A minibinder for the DNA polymerase V autoproteolytic subunit

The target was the autoproteolytic subunit of translesion error-prone DNA polymerase V from Nitrospinaceae.

Target sequence: MSADLELKNSDGRPALVAVEPELSAGSWPVFASNVSAGFPSPADDYIESRIDLNEHLIQHKEATFFLRVQGDSMTGMGILNDDLLVVDRSLPVETGNIVIAAIDGEFTVKQLLIRQGTRILKAAHPAYRDIVIDPEGDLEIWGVVRWAIHKLWP

Starting binder sequence: MVEELVEFAERLVEAVKSGKTDIPGLAMNLAVTMQEYAYMLDDGEISEEEFNELREALREYLKRYLEEEDFREAFGYIDRQTRKLRRKLERER

Structure prediction before any mutation:
């Protein structure tokens, strides 16, 4: 067995870890306008509103759960190893959504594409192939990924 | 390992009782946890006996602390998904 195949199998596992974060109430100031990529403007930097991150990230508390990503199959969609996913089970599932799916008992994060009635689970990494779902296939969609939160400070 | 699994199951049962989640949410979270153990079994990191200890500890905890209907729904889902994954992994060896 080649090391390349073993690495892809190891890296390609849709490893998800259930997480139950402790969330506390709070609100914080937010800038009123977008920060420009060029020269920052003093008017763009002042505060006009406040944010409660729990309310911002969690629209439906009973339908929201959290998973931690292990692996790199979705890096092309900006979902990186060790990201925290915020998943909402109550949202309608539409083509193009990033979803938590169970197929053959395996939970994974993929982009769902629906084309002419055919369901496809698409990875966002060139090392992974799309999964075309048989019409009789065992597919469950557990929710739509609303957020991927990536920690940039170690 | 058994202790960490039971502690997580305890927190999920408490979350159900307090309205922070529901039975499908509990079942999905524990199915994902059992998925990690199924991978470890497939990789040889744990034995079949160790895997069965985890499965039975989870079953006994949920049976004791959930109502009968909720237990059947939650553990039934968890066990079904785990068995499907194990069969898939065996086919792919």
């Amino acid at each position: 067995m080649s090391a390349d195949l073993e690495l892809k199998n190891s890296d390609g596992r849709p490893a998800l870890v259930a997480v139950e974060p402790e969330l506390s109430a709070g609100s914080w100031p937010v800038f009123a306008s977008n920060v420009s990529a060029g020269f920052p403007s003093p008017a763009d930097d002042y505060i006009e509103s406040r944010i409660d991150l729990n309310e911002h990230l969690i629209q439906h508390k009973e339908a929201t759960f959290f998973l931690r990503v292990q692996g790199d199959s979705m890096t092309g969609m900006g979902i990186l190893n060790d990201d925290l996913l915020v998943v909402d089970r109550s949202l309608p599932v539409e083509t193009g959504n990033i979803v938590i799916a169970a197929i053959d008992g395996e939970f994974t994060v993929k982009q769902l594409l629906i084309r002419q009635g055919t369901r496809i689970l698409k990875a966002a990494h060139p090392a992974y192939r799309d999964i075309v779902i048989d019409p009789e296939g065992d597919l469950e969609i557990w929710g739509v990924v609303r957020w991927a939160i990536h920690k940039l400070w170690p | 390992m058994v202790e960490e699994l039971v502690e997580f199951a305890e927190r999920l049962v408490e979350a159900v009782k307090s309205g922070k989640t529901d039975i499908p949410g509990l079942a999905m979270n524990l199915a994902v946890t059992m998925q990690e153990y199924a991978y470890m079994l497939d990789d040889g990191e744990i034995s079949e006996e160790e895997f069965n200890e985890l499965r039975e500890a989870l079953r006994e905890y949920l049976k004791r602390y959930l109502e009968e209907e909720d237990f059947r729904e939650a553990f039934g889902y968890i066990d079904r998904q785990t068995r499907k994954l194990r069969r898939k992994l065996e086919r792919e060896r």

All structures were computer models, and all effects on binding were predicted from them rather than measured.

The first variant carried Arg11Glu, in helix 1 of the binder, where the arginine formed a salt bridge with target Glu20. It was predicted to associate far less readily than the starting design, which remained the incumbent, or best design so far. No reliable bound arrangement emerged. Reversing the charge probably turned an attraction into a repulsion between carboxylates.

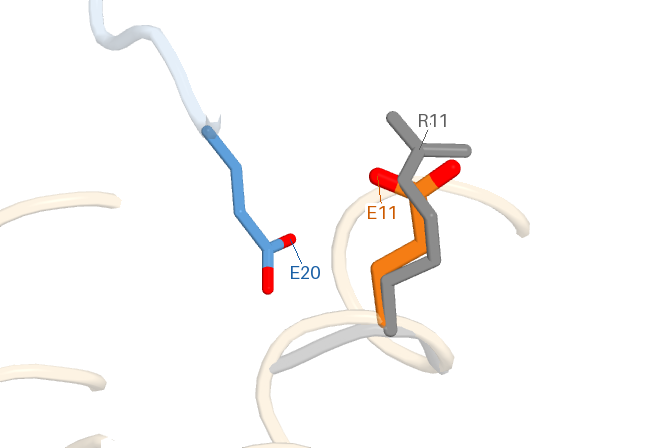
Arg11Glu overlaid on the incumbent's pose, with the old side chain gray, the new one orange and target Glu20 blue. Only one of the repeated predictions is pictured each time, with dashes for its possible hydrogen bonds; a bond that most other predictions lack is treated as absent in the text.

Lys88Ile replaced a helix 4 lysine that paired with target Glu106. The edit left a far weaker predicted binder, whose position on the target was uncertain. Isoleucine has neither the reach nor the charge of lysine, so loss of the salt bridge was the likely cause.

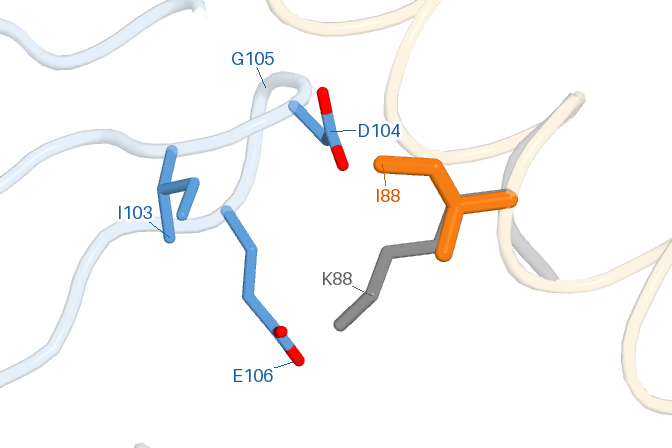
Lys88Ile overlaid on the incumbent's pose, beside target residues Ile103 to Glu106.

Asp22Glu lengthened an acidic side chain in a binder loop, where it formed a salt bridge with target Arg89. Computed binding weakened greatly, and the complex could not be modelled with confidence. Since the charge was preserved, geometry may have mattered: an extra methylene can misplace a carboxylate or disturb the loop that bears it.

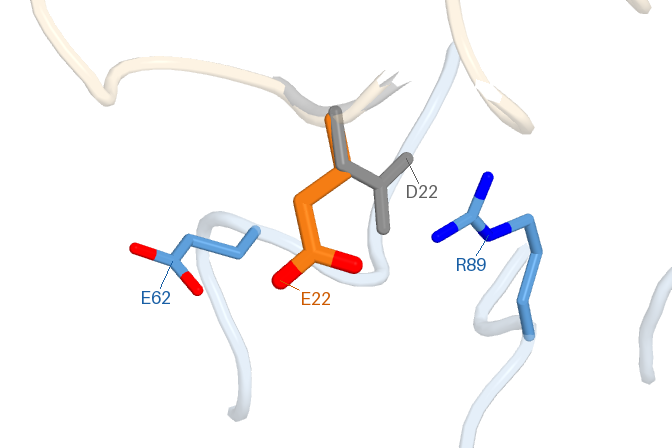
Asp22Glu overlaid on the incumbent's pose, near target Glu62 and Arg89.

Pro24Phe put an aromatic side chain in helix 2, where the proline rested against target Trp142. This variant was expected to associate far less readily than the incumbent. It had no dependable placement from which to read contacts, but phenylalanine may have been too large for the space beside the indole.

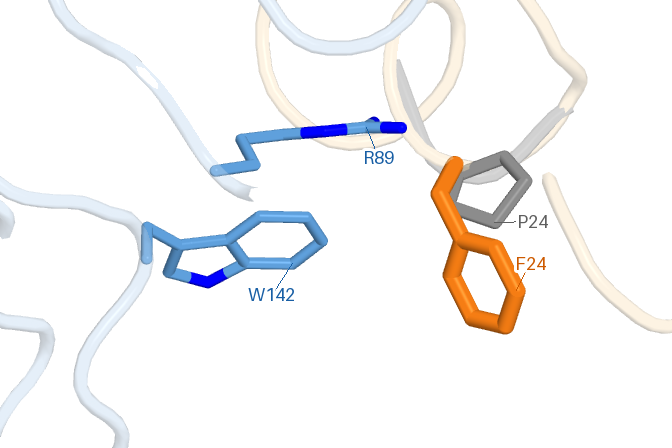
Pro24Phe overlaid on the incumbent's pose, with target Arg89 and Trp142.

Pro24Thr offered the same target tryptophan a small, partly polar neighbor. The predicted result was a much weaker binder, again without a settled pose. Bulk alone could not explain both edits. More likely, proline's compact ring or its restraint on the backbone supplied something that neither replacement could.

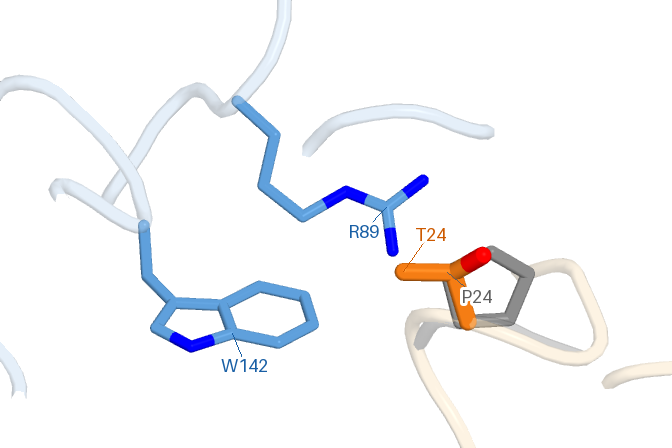
Pro24Thr overlaid on the incumbent's pose, with target Arg89 and Trp142.

Gln35Arg altered a helix 2 residue that lay against target Glu106 and Phe107 and hydrogen-bonded to the backbone of the latter. The edit sharply weakened predicted binding and left the docking uncertain. Although arginine could in principle pair with the nearby glutamate, its longer side chain probably could not reproduce the amide's fit against the strand.

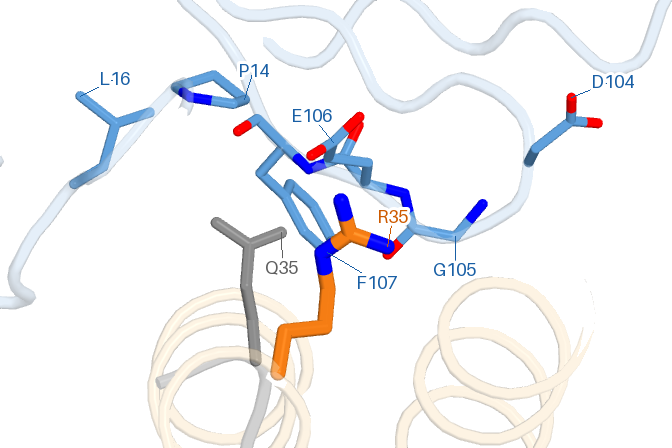
Gln35Arg overlaid on the incumbent's pose, among target Pro14, Leu16, Glu106 and Phe107.

Gln35Phe exchanged that same backbone-bonding amide for a nonpolar ring. The variant was computed to associate much less readily, and no trustworthy complex was obtained. Phenylalanine cannot supply the hydrogen bond, and added hydrophobic surface was apparently no substitute.

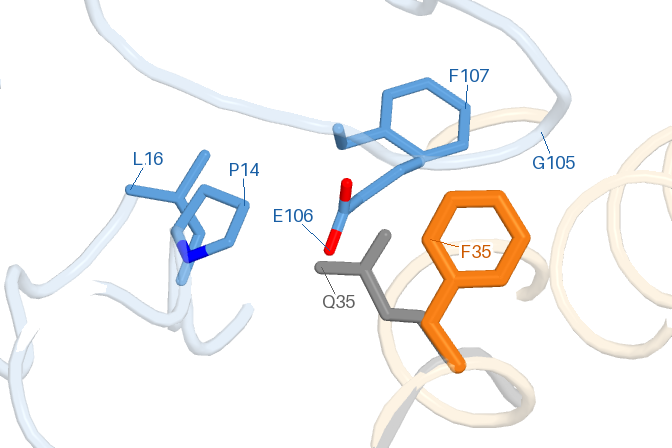
Gln35Phe overlaid on the incumbent's pose, among target Pro14, Leu16, Glu106 and Phe107.

Asp43Ile changed a helix 2 aspartate that formed a salt bridge with target Arg13. It made the design a far weaker binder in the prediction, with no well-defined bound position. Binder Asp42 had paired with the same arginine, but seemingly could not compensate when its neighbor became hydrophobic.

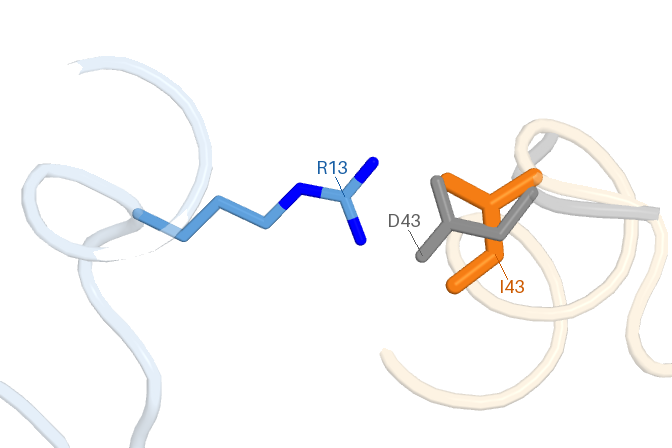
Asp43Ile overlaid on the incumbent's pose, beside target Arg13.

Gln81Lys introduced a positive charge in helix 4, where the glutamine touched target Gly105 and Phe107. Modelled binding fell steeply, and the binder could not be placed reliably. One possible reason was the cost of stripping water from a charged amine at a site previously filled by a neutral amide.

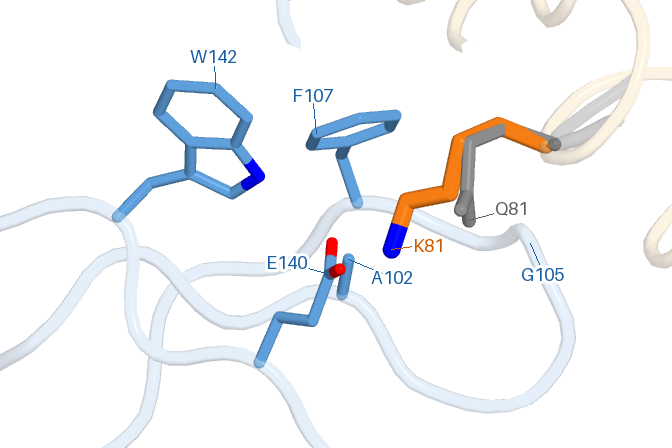
Gln81Lys overlaid on the incumbent's pose, near target Gly105, Phe107 and Glu140.

Tyr77Phe removed the hydroxyl from a helix 4 tyrosine that contacted target Phe107, Glu140 and Trp142 and hydrogen-bonded to the latter two. The variant was predicted to associate far less readily than the incumbent, and its pose was doubtful. Because the ring was retained, the result pointed to the hydroxyl's hydrogen bonds as an important anchor.

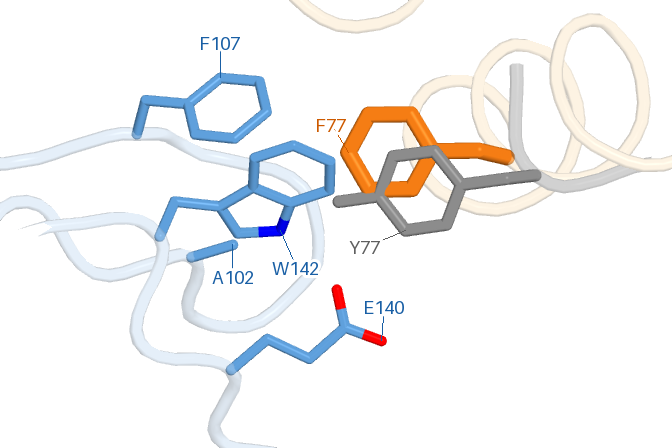
Tyr77Phe with target Ala102, Phe107, Glu140 and Trp142.

Leu85Arg replaced a helix 4 leucine that lay against target Gly105 and Glu106 and made a backbone-to-backbone hydrogen bond with target Asp104. A much weaker binder was predicted, with no convincing bound structure. The acidic surroundings might seem to invite arginine, but leucine's compact packing against this turn probably mattered more. The starting design was still the incumbent.

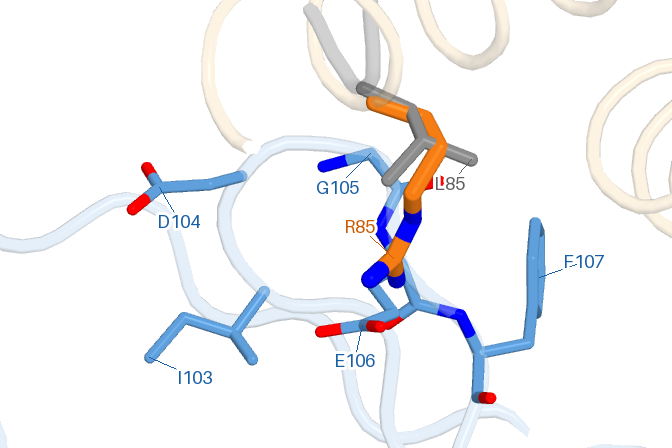
Leu85Arg overlaid on the incumbent's pose, along target residues Ile103 to Phe107.

Gly25Leu added a side chain in helix 2, where the glycine only grazed target Arg89. The edit greatly improved predicted binding, and this variant became the incumbent. The leucine nestled against target Phe65, Arg89 and Trp142. Elsewhere, binder Tyr39 gained contacts with target Gly12 and Pro14, and binder Lys84 with target Gly105. Leucine probably filled vacant space beside the aromatic residues, and replacing a flexible glycine may also have steadied the helix.

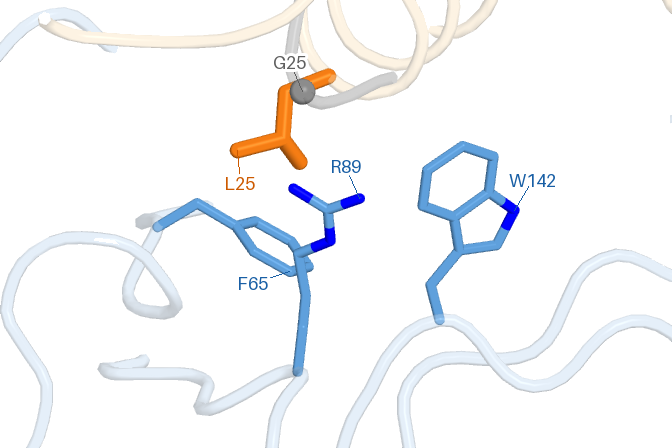
Gly25Leu with target Phe65, Arg89 and Trp142.

Met28Phe, made with Leu25 in place, changed a helix 2 methionine that sat among target Phe65, Phe107 and Trp142. The variant was expected to associate less readily than the incumbent and was not kept. The ring retained those partners and also reached target Leu67 and Ile100. Binder Phe8 gained contact with target Glu20 and binder Gln81 with target Phe107, while binder Leu25 parted from target Trp142. Wider contact thus brought no benefit, perhaps because methionine's flexible, unbranched chain fitted the aromatic cluster with less strain.

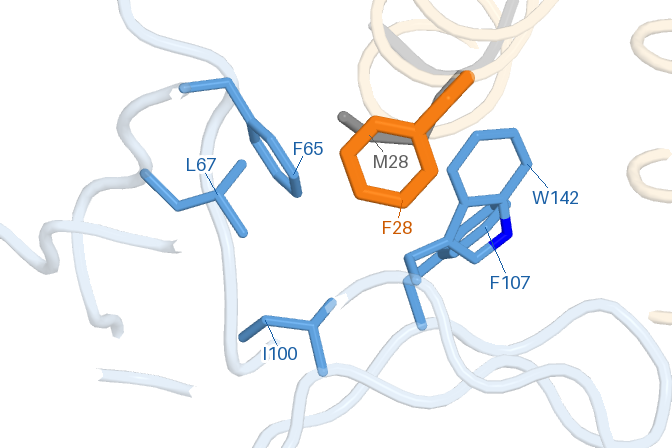
Met28Phe among target Phe65, Leu67, Ile100, Phe107 and Trp142.

Asn29Leu replaced a helix 2 asparagine that, in the incumbent, made only glancing contact with target Ala18 and Val19. The edit yielded a stronger predicted binder and was carried forward with Gly25Leu in the new incumbent. The leucine lightly brushed target Ala18, Phe65, Phe66 and Leu67. Binder Phe8 gained contact with target Glu20, and binder Leu25 lost its contact with target Trp142. These modest changes did not clearly explain the gain. Leucine may have been easier to shield from water beside a nonpolar surface, and it generally favors a helix more than asparagine does.

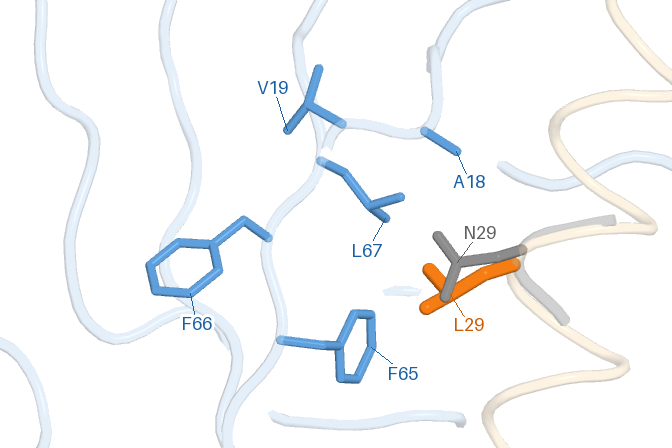
Asn29Leu with target Ala18, Val19, Phe65, Phe66 and Leu67.

Gln35Tyr changed the glutamine that now touched target Pro14, Glu106 and Phe107 and still hydrogen-bonded to the Phe107 backbone. The edit greatly weakened computed binding. Tyrosine lay against target Gly105, Glu106 and Phe107 but lacked the hydrogen bond. In helix 4, binder Gln81 lost contact with target Gly105, and binder Lys84 with target Asp104 and Gly105, although binder Lys88 gained packing against target Glu106. Together with the arginine and phenylalanine variants, this suggested that the site needed glutamine's size and hydrogen-bonding geometry.

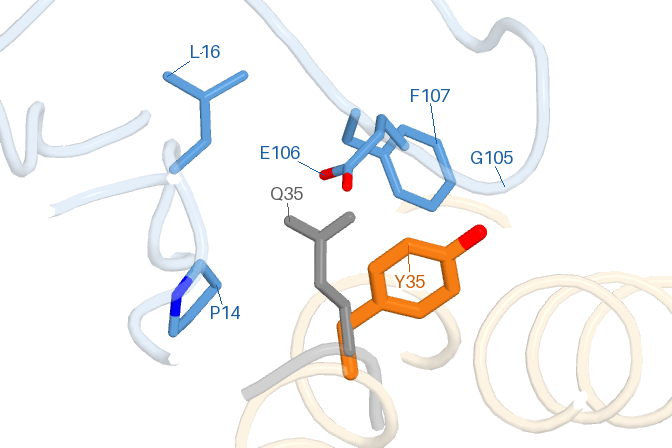
Gln35Tyr with target Pro14, Leu16, Gly105, Glu106 and Phe107.

Met28Leu placed a branched side chain where the methionine met target Phe65, Phe107 and Trp142. The variant was predicted to associate less readily than the incumbent. Leucine kept the same partners, and the loss of a distant contact between binder Tyr39 and target Lys8 offered little explanation. As with phenylalanine, a less adaptable shape may have fitted the cluster less closely.

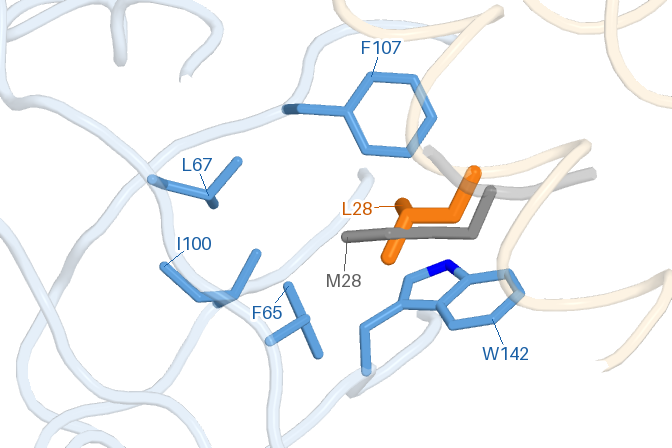
Met28Leu among target Phe65, Leu67, Ile100, Phe107 and Trp142.

Leu25Trp enlarged the leucine that, in the incumbent, rested on target Phe65 and Arg89. It left a far weaker binder by prediction, and the incumbent stood. Tryptophan kept both partners and extended to target Ala63 and Thr64, so the contacts alone did not account for the decline. The site probably had room for a medium-sized side chain, with glycine leaving it empty and an indole fitting awkwardly.

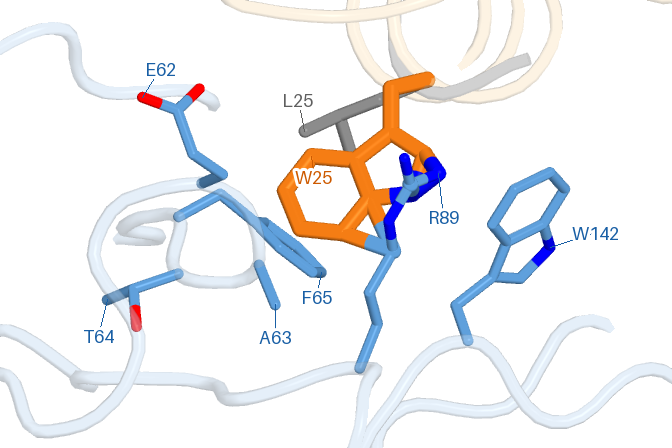
Leu25Trp with target Ala63, Thr64, Phe65, Arg89 and Trp142.

The best design overall was Gly25Leu/Asn29Leu. It was predicted to bind far better than the starting design, and its interface was modelled with confidence.

Final binder sequence: MVEELVEFAERLVEAVKSGKTDIPLLAMLLAVTMQEYAYMLDDGEISEEEFNELREALREYLKRYLEEEDFREAFGYIDRQTRKLRRKLERER

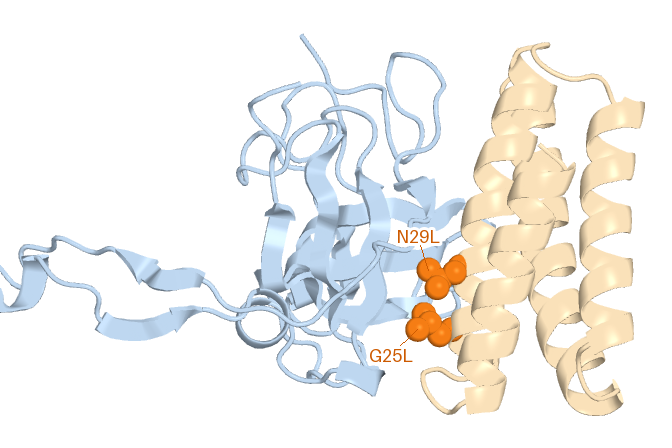
The whole final complex, with the target pale blue, the binder pale orange and the Gly25Leu/Asn29Leu side chains as orange spheres.

The predictions favored a binder whose helices 2 and 4 covered target Phe65, Phe107 and Trp142 with closely fitted side chains. On the binder, this meant proline at 24, a medium-sized hydrophobic leucine at 25, flexible methionine at 28 and leucine rather than asparagine nearby at 29. Binder Ala31 and Val32 added to the packing but were not varied.

Around this patch, the predictions favored specific polar partners: binder Gln35 for the backbone of target Phe107, and the hydroxyl of binder Tyr77 for target Glu140 and Trp142. They also favored keeping the salt bridges from binder Arg11, Asp22 and Lys88 to target Glu20, Arg89 and Glu106, respectively, along with uncharged binder Gln81 and Leu85. Binder Asp43 was preferred to isoleucine in the starting design, although its salt bridge was absent from the final model.

The changes to avoid, on these predictions, were aromatic rings at binder positions 24, 25, 28 and 35, new positive charges at 35, 81 and 85, and removal or reversal of the paired charges. Even the conservative edits Asp22Glu, Met28Leu and Tyr77Phe were disfavored. The predicted gains came from placing moderate nonpolar side chains where the binder had scarcely reached the target, while leaving its well-matched residues in place.